User: Here are a target, the preprotein translocase subunit SecB from Hallerella, and a 67-residue minibinder. How does the starting design sit?

Target: MEAQAPAFSLKRYWFDDIVLTSKGFVPNENIRVDFGPKCIFSKSSHSAILEVTFTASTGSVEKPFFRVKCCGEYVFGESVKTVSDIPDFFYANGIAIIYPYLRAYVSLVSQQANFGCAIILPLSNLSGIKDFVKKNTTEID

Starting design: MPSARERRRARKRRLLRELQRREDALAQYVMDAQGAEGRPLTEEDFEDVEDALEEIQELAERIARIQ

Backbone model:
């Protein structure tokens, strides 16, 4: 399908606040994964940074062995001037755009760390992240 | 004559570039699917995304096994 100009576009993405440690990792325990989305809108730049913080833990969610923040900077059209102008579908679609980068990063890094913490995020996590954002859309200024 | 280590490194670099290309293509697909006026992604769009994610995951796993 020939592309139409999108309602918003991903300008860039990056990973930040990366921690991976064998401390607190308990072999042969179930790994709990958690996602924390956050959005920061800039009026002056007509852009938003959508952040998804991934954490993985065994035992205590307060002591994750793996944390990484996946950030996507999105540029909007001129009609989006304040956080209230951001269309609701942005939050779900924006996460769908950066989730593949995060999923591949987590899989590659955890496997290469070679201390037994390999993590492969299932496809159901994409569906869960989408639903979470739709239910808990956050306006940040 | 390249050593086995040099061949593994070259293969890994090529696969990492391919991984990046596939990730970027999927991101562009999602941006294009919403159209100029903007719309929520459809169920069919998410199925396409999930199919591509499986391929990306298989490639990432292959890269991770190159030591």
């Amino acid at each position: 399908m020939e592309a139409q100009a999108p309602a918003f576009s991903l300008k860039r993405y990056w990973f930040d606040d990366i921690v991976l440690t064998s401390k607190g990792f308990v072999p042969n325990e179930n790994i709990r994964v958690d996602f924390g989305p956050k959005c920061i809108f800039s009026k002056s730049s007509h852009s938003a940074i959508l952040e998804v913080t991934f954490t993985a833990s065994t035992g205590s969610v307060e002591k994750p062995f793996f944390r990484v923040k996946c950030c996507g900077e999105y540029v909007f059209g001129e009609s989006v001037k304040t956080v209230s102008d951001i269309p609701d579908f942005f939050y779900a679609n924006g996460i769908a755009i950066i989730y593949p980068y995060l999923r591949a990063y987590v899989s590659l890094v955890s496997q290469q760390a070679n201390f037994g913490c390999a993590i492969i995020l299932p496809l159901s996590n994409l569906s869960g992240i989408k639903d979470f954002v739709k239910k808990n859309t956050t306006e940040i200024d | 004559m390249p050593s086995a280590r040099e061949r593994r490194r070259a293969r890994k670099r090529r696969l990492l570039r391919e991984l990046q290309r596939r990730e970027d293509a999927l991101a562009q697909y999602v941006m294009d699917a919403q159209g100029a006026e903007g719309r929520p992604l459809t169920e069919e769009d998410f199925e396409d995304v999930e199919d591509a994610l499986e391929e990306i995951q298989e490639l990432a796993e292959r890269i991770a096994r190159i030591q």

Advisor: All structures and binding outcomes here are computed, not measured. The binder lays two helices against a largely helical site. In the first, E23, L26, A27 and V30 rest on target I97, P100 and Y101, while Q34 reaches target F8. The connecting loop meets target F89 and N93. In the second helix, L53, Q57, I63 and A64 run along target L123, S107, L108 and Q111.

User: What does F46→L/E61→K do?

Advisor: It is predicted to bind worse. In the second helix, F46 grazes target A96, L126 and K130, whereas the smaller leucine finds no lasting contact. K61 reverses a charge and loses a light touch on target S107. Either could matter, and the start remains the working design.

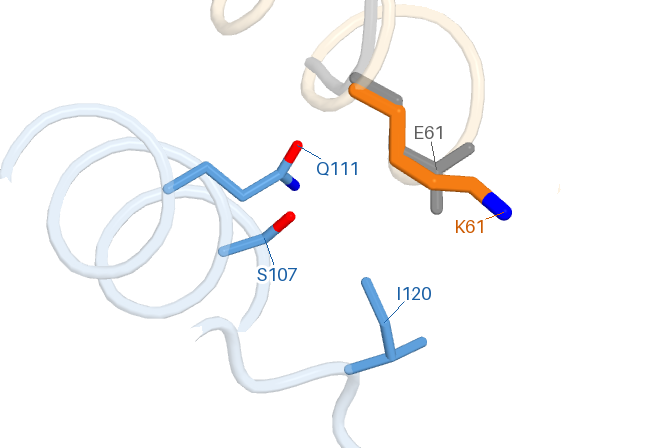
E61→K beside target S107, Q111 and I120, with the old side chain gray, the new one orange and target residues blue. Here and below, any dashes link polar atoms that lie close in one sampled model; a bond that most other predictions lack is treated as absent in the text.

User: And A27→D/E61→Q?

Advisor: This is expected to be a much weaker binder, with no reliable placement. A27 lies against target Y101, where a charged aspartate may be costly to bury, though the change at 61 could contribute.

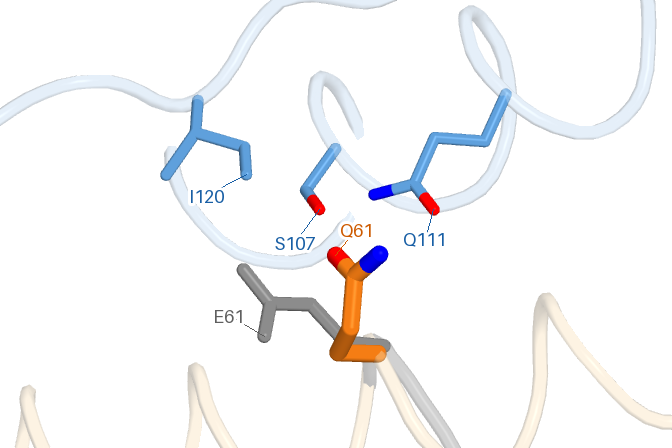
E61→Q near target S107, Q111 and I120, overlaid on the earlier pose.

User: How about Q20→R/F46→M/E61→K?

Advisor: It underperforms in silico, and its pose is uncertain. Q20, in the first helix, hydrogen-bonds to target Y13, and the longer arginine may not reproduce that geometry. The other two positions make only glancing contacts.

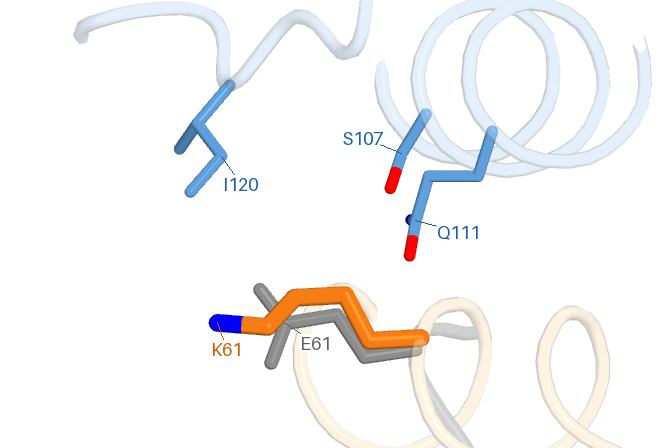
E61→K with target S107, Q111 and I120.

User: What about D24→E/F46→A/L53→F?

Advisor: The model finds it far less likely to bind and cannot place it securely. D24 hydrogen-bonds to target Y101, and L53 nestles against target Y99, P100 and L123. A longer acid or a bulky ring could upset those fits, while alanine removes the ring at 46.

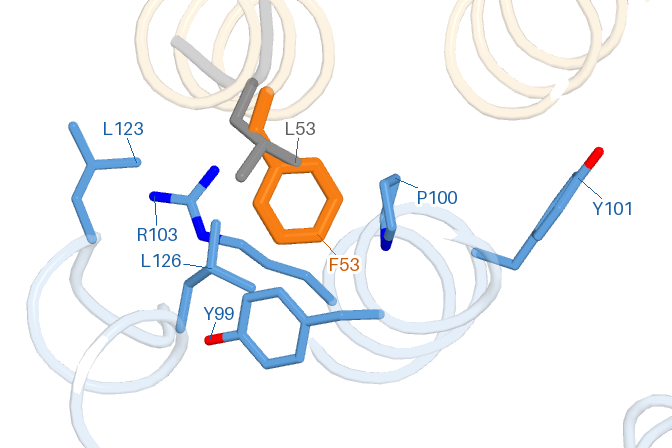
L53→F among target Y99, P100, R103 and L123, overlaid on the earlier pose.

User: And A36→G/E43→D?

Advisor: The pair is predicted to be tolerated, with essentially no change. Either loop residue at 36 skims target Q4 through A7, and neither acid at 43 holds a contact. The working design stays the same.

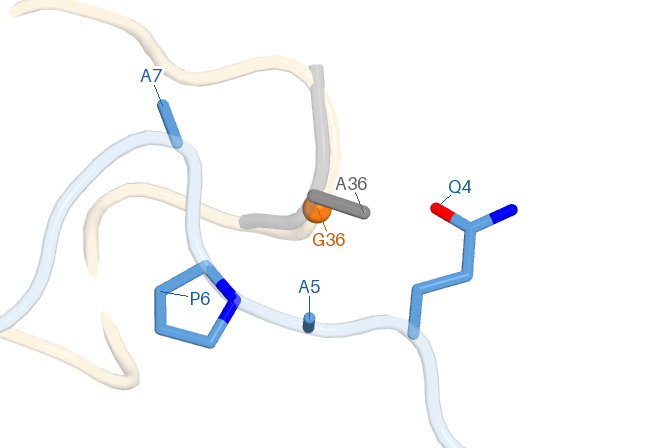
A36→G beside target Q4 through A7.

User: What happens with A36→L/A64→Q?

Advisor: It is predicted to bind far worse, without a dependable pose. Both alanines lie near the target, A36 by its N-terminal stretch and A64 against its Q111, so larger side chains may lack room.

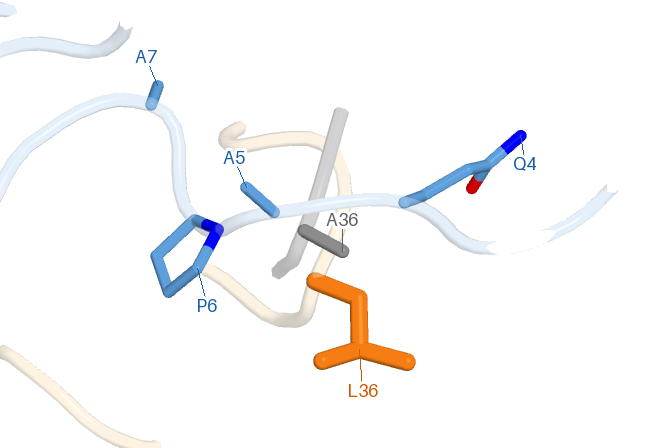
A36→L beside target Q4 through A7.

User: And Q34→M/E43→D/F46→Y?

Advisor: This is expected to be a much stronger binder and becomes the working design. M34 gives up glutamine's hydrogen bond to the target F8 backbone but packs against both F8 and F89, aromatic rings that suit a flexible nonpolar side chain. Y46 settles against target L126, D43 still makes no lasting contact, and binder M31 leaves target I97. The new packing plausibly explains the gain, but no substitution is isolated.

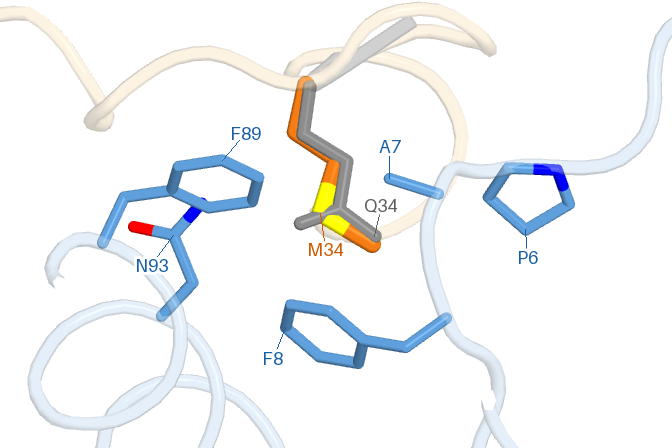
Q34→M with target F8, F89 and N93.

User: From there, what does M31→E/M34→Q/Q57→F do?

Advisor: It is predicted to be highly damaging, leaving the pose unresolved. Glutamate puts a charge where M31 packs on target P6, S9 and L10, and position 34 loses its methionine. Phenylalanine also cannot supply Q57's hydrogen bond to target S107.

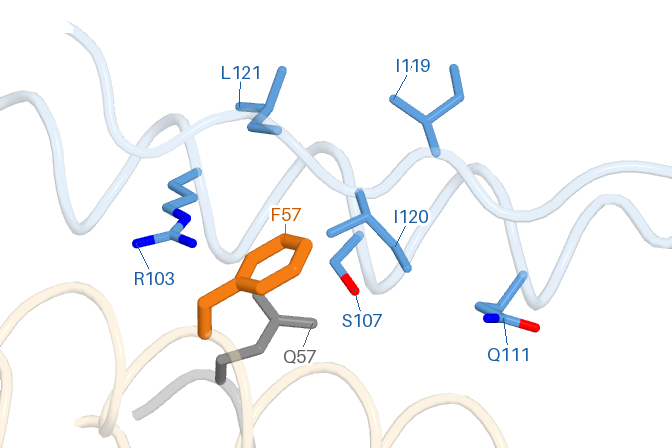
Q57→F near target R103, S107 and I120.

User: How does L16→F/A27→M fare?

Advisor: It underperforms badly in silico, with no trustworthy pose. L16 only brushes target L108, while A27 sits against target Y101. Both designs that enlarge position 27 fare poorly, suggesting tight space, although each carries another substitution.

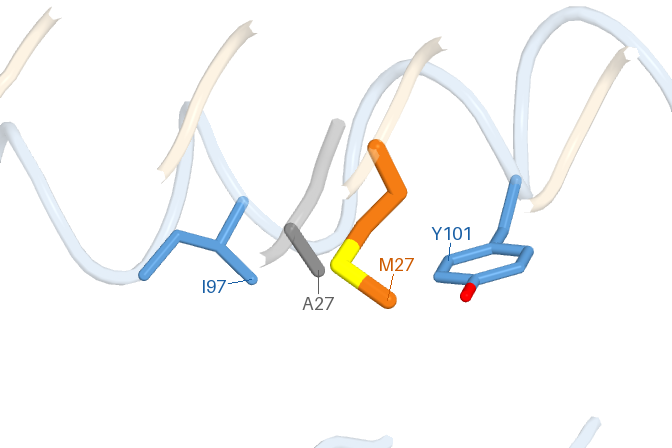
A27→M beside target I97 and Y101.

User: And M34→V/G35→L/A64→Q?

Advisor: Binding is much less likely by the model, which settles on no clear arrangement. Valine may be too short to span target F8 and F89. G35 forms a backbone hydrogen bond with target A7, possibly through a shape that favors glycine, and position 64 grows again.

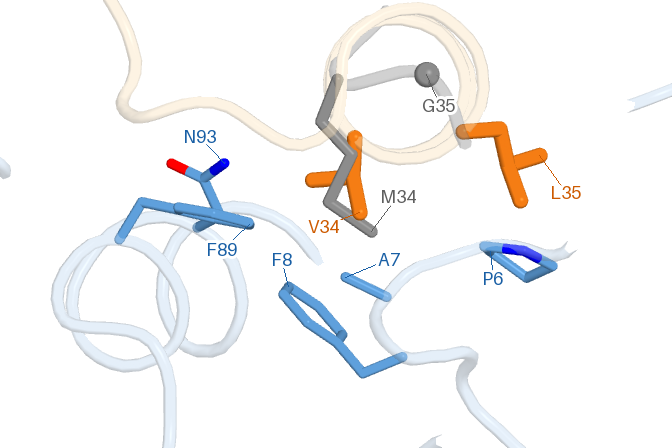
M34→V/G35→L near target A7, F8 and F89.

User: What about K12→R/A64→S?

Advisor: This is expected to be a far weaker binder. R12, like the lysine, only grazes target Q112. S64 keeps the packing on target Q111 and hydrogen-bonds to it, with a backbone bond to Q112 too. These contacts do not explain the drop.

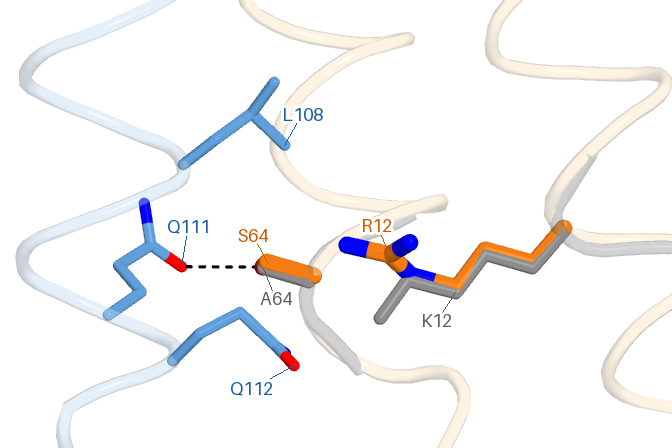
K12→R/A64→S near target L108, Q111 and Q112.

User: And L19→G/E23→F/R65→S?

Advisor: It is predicted to bind much worse, and its placement is unclear. Glycine removes a light contact with target A104 and may loosen the first helix. Phenylalanine adds bulk where E23 rests on target Y101. R65 has no steady partner to lose.

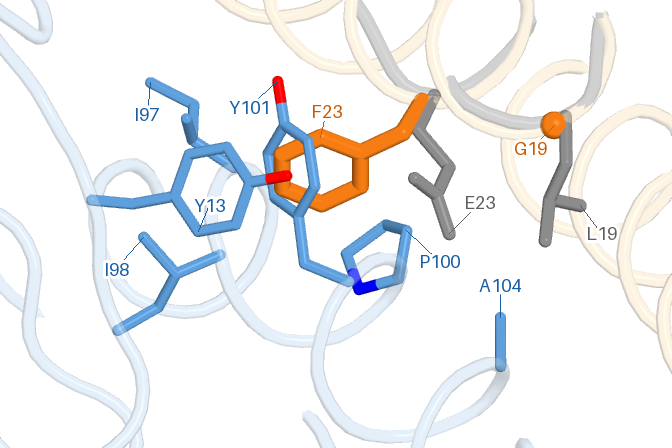
L19→G/E23→F near target Y101 and A104, overlaid on the earlier pose.

User: What does P40→N/E50→V/A64→R do?

Advisor: The set is predicted to be severely damaging, with no firm pose. All three original residues pack on the target: P40 on F89, E50 on L123 and A64 on Q111. Losing proline may also relax the loop.

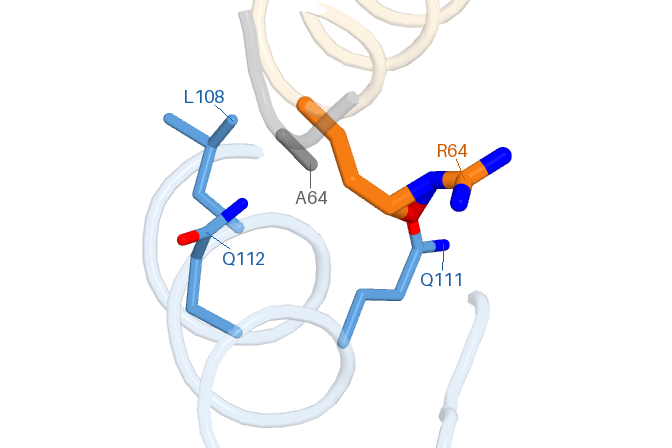
A64→R beside target L108, Q111 and Q112.

User: How about L16→V/G35→M?

Advisor: It underperforms heavily in silico and cannot be positioned reliably. Valine suits helices less than leucine does, and a side chain at 35 may disturb the backbone pairing with target A7.

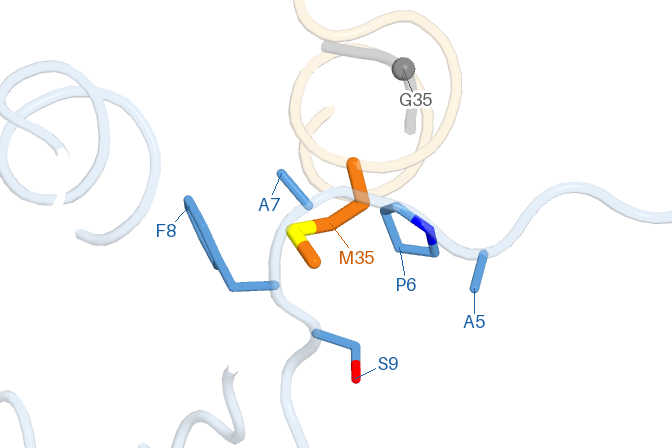
G35→M near target A5 through S9, overlaid on the earlier pose.

User: And E23→I/G35→A/R39→K?

Advisor: By the model it is far less likely to bind, with the pose in doubt. Branched isoleucine may fit poorly against target Y101, and even alanine may strain the loop at 35. R39 bonds to target N93 through its backbone, which lysine could in principle preserve.

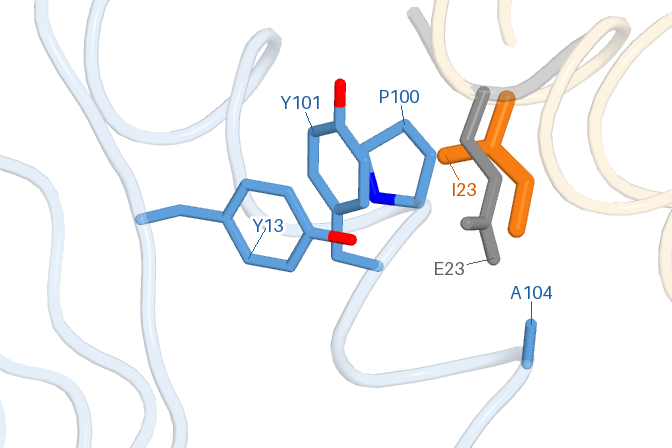
E23→I near target P100, Y101 and A104.

User: What about L16→Q/E23→D?

Advisor: A much weaker binder is expected, again without a convincing pose. Aspartate keeps the charge at 23 but may fall short of target Y101, while glutamine puts a polar group near target L108.

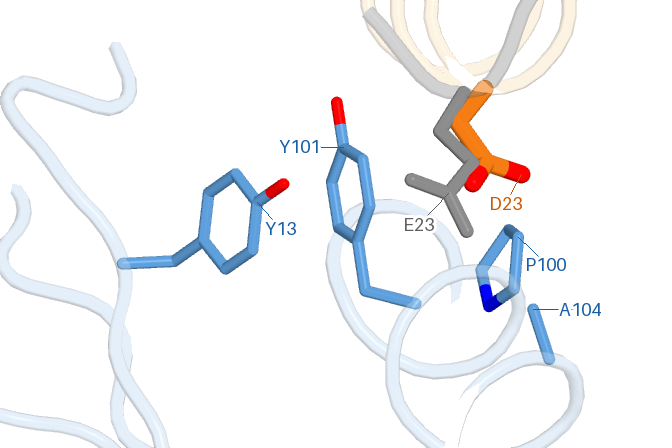
E23→D near target P100, Y101 and A104.

User: And A36→G/D45→E?

Advisor: The pair is predicted to be advantageous and is carried into the working design. G36 merely skims target Q4 through A7, where A36 packs on Q4, and neither acid at 45 has a steady contact. Binder L41 loses its hold on target N93, as does Y46 on target L126, so contacts do not account for the gain. A36→G also appears in the earlier neutral pair, which leaves the credit uncertain.

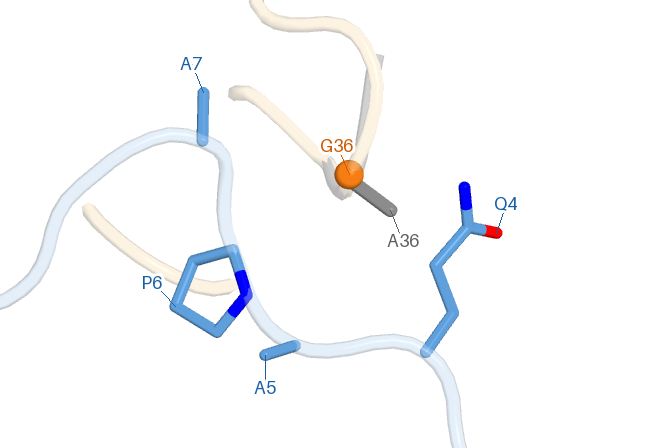
A36→G beside target Q4 through A7.

User: What does E23→A/E37→S do?

Advisor: It is predicted to bind far worse. A23 packs on target P100 and Y101, and loop residue S37 lacks glutamate's faint contact with target F89. Binder L19, A27 and V30 gain packing, but M31 loses target P6 and L10, and M34 loses target F89. Those methionine contacts may matter more than the gains.

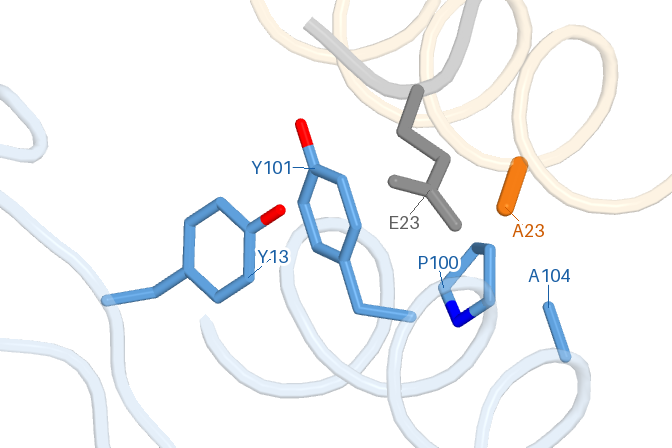
E23→A near target P100, Y101 and A104.

User: Which design comes out best overall?

Advisor: The one carrying Q34→M/A36→G/E43→D/D45→E/F46→Y. It is expected to be a much stronger binder than the start, and its interface is modelled with confidence.

Final design: MPSARERRRARKRRLLRELQRREDALAQYVMDAMGGEGRPLTDEEYEDVEDALEEIQELAERIARIQ

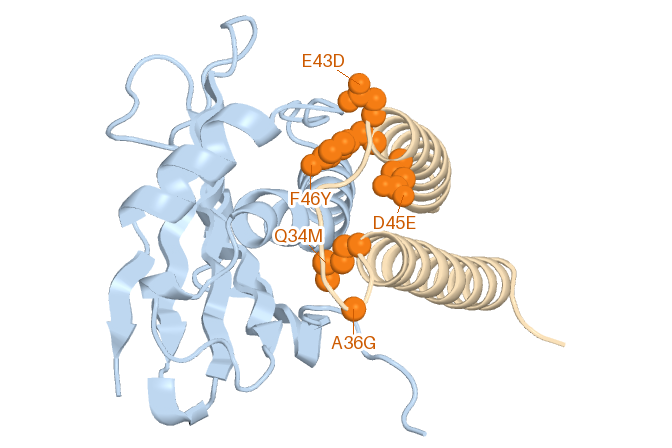
The whole final complex, with the target pale blue, the binder pale orange and side chains that differ from the start as orange spheres.

User: So what does this target want from a binder?

Advisor: The predictions favor flexible nonpolar side chains by the target's N-terminal stretch: M31 on target P6, S9 and L10, and M34 on target F8 and F89. In the loop, they favor G35 pairing with target A7, P40 on target F89, and a small residue at 36.

Along the first helix, the favored design holds E23 and a small A27 against target Y101, with Q20 and D24 hydrogen-bonding to target Y13 and Y101. Along the second, it has nonpolar L53 on target P100 and L123, polar Q57 bonded to target S107, and A64 against target Q111. An aromatic residue stays at 46, though it lacks firm packing.

The predictions argue against enlarging 27, 35 or 64, replacing E23 or L16, and putting a charge at 31. Since substitutions always come in groups, these are patterns across designs, and no single position's effect is established.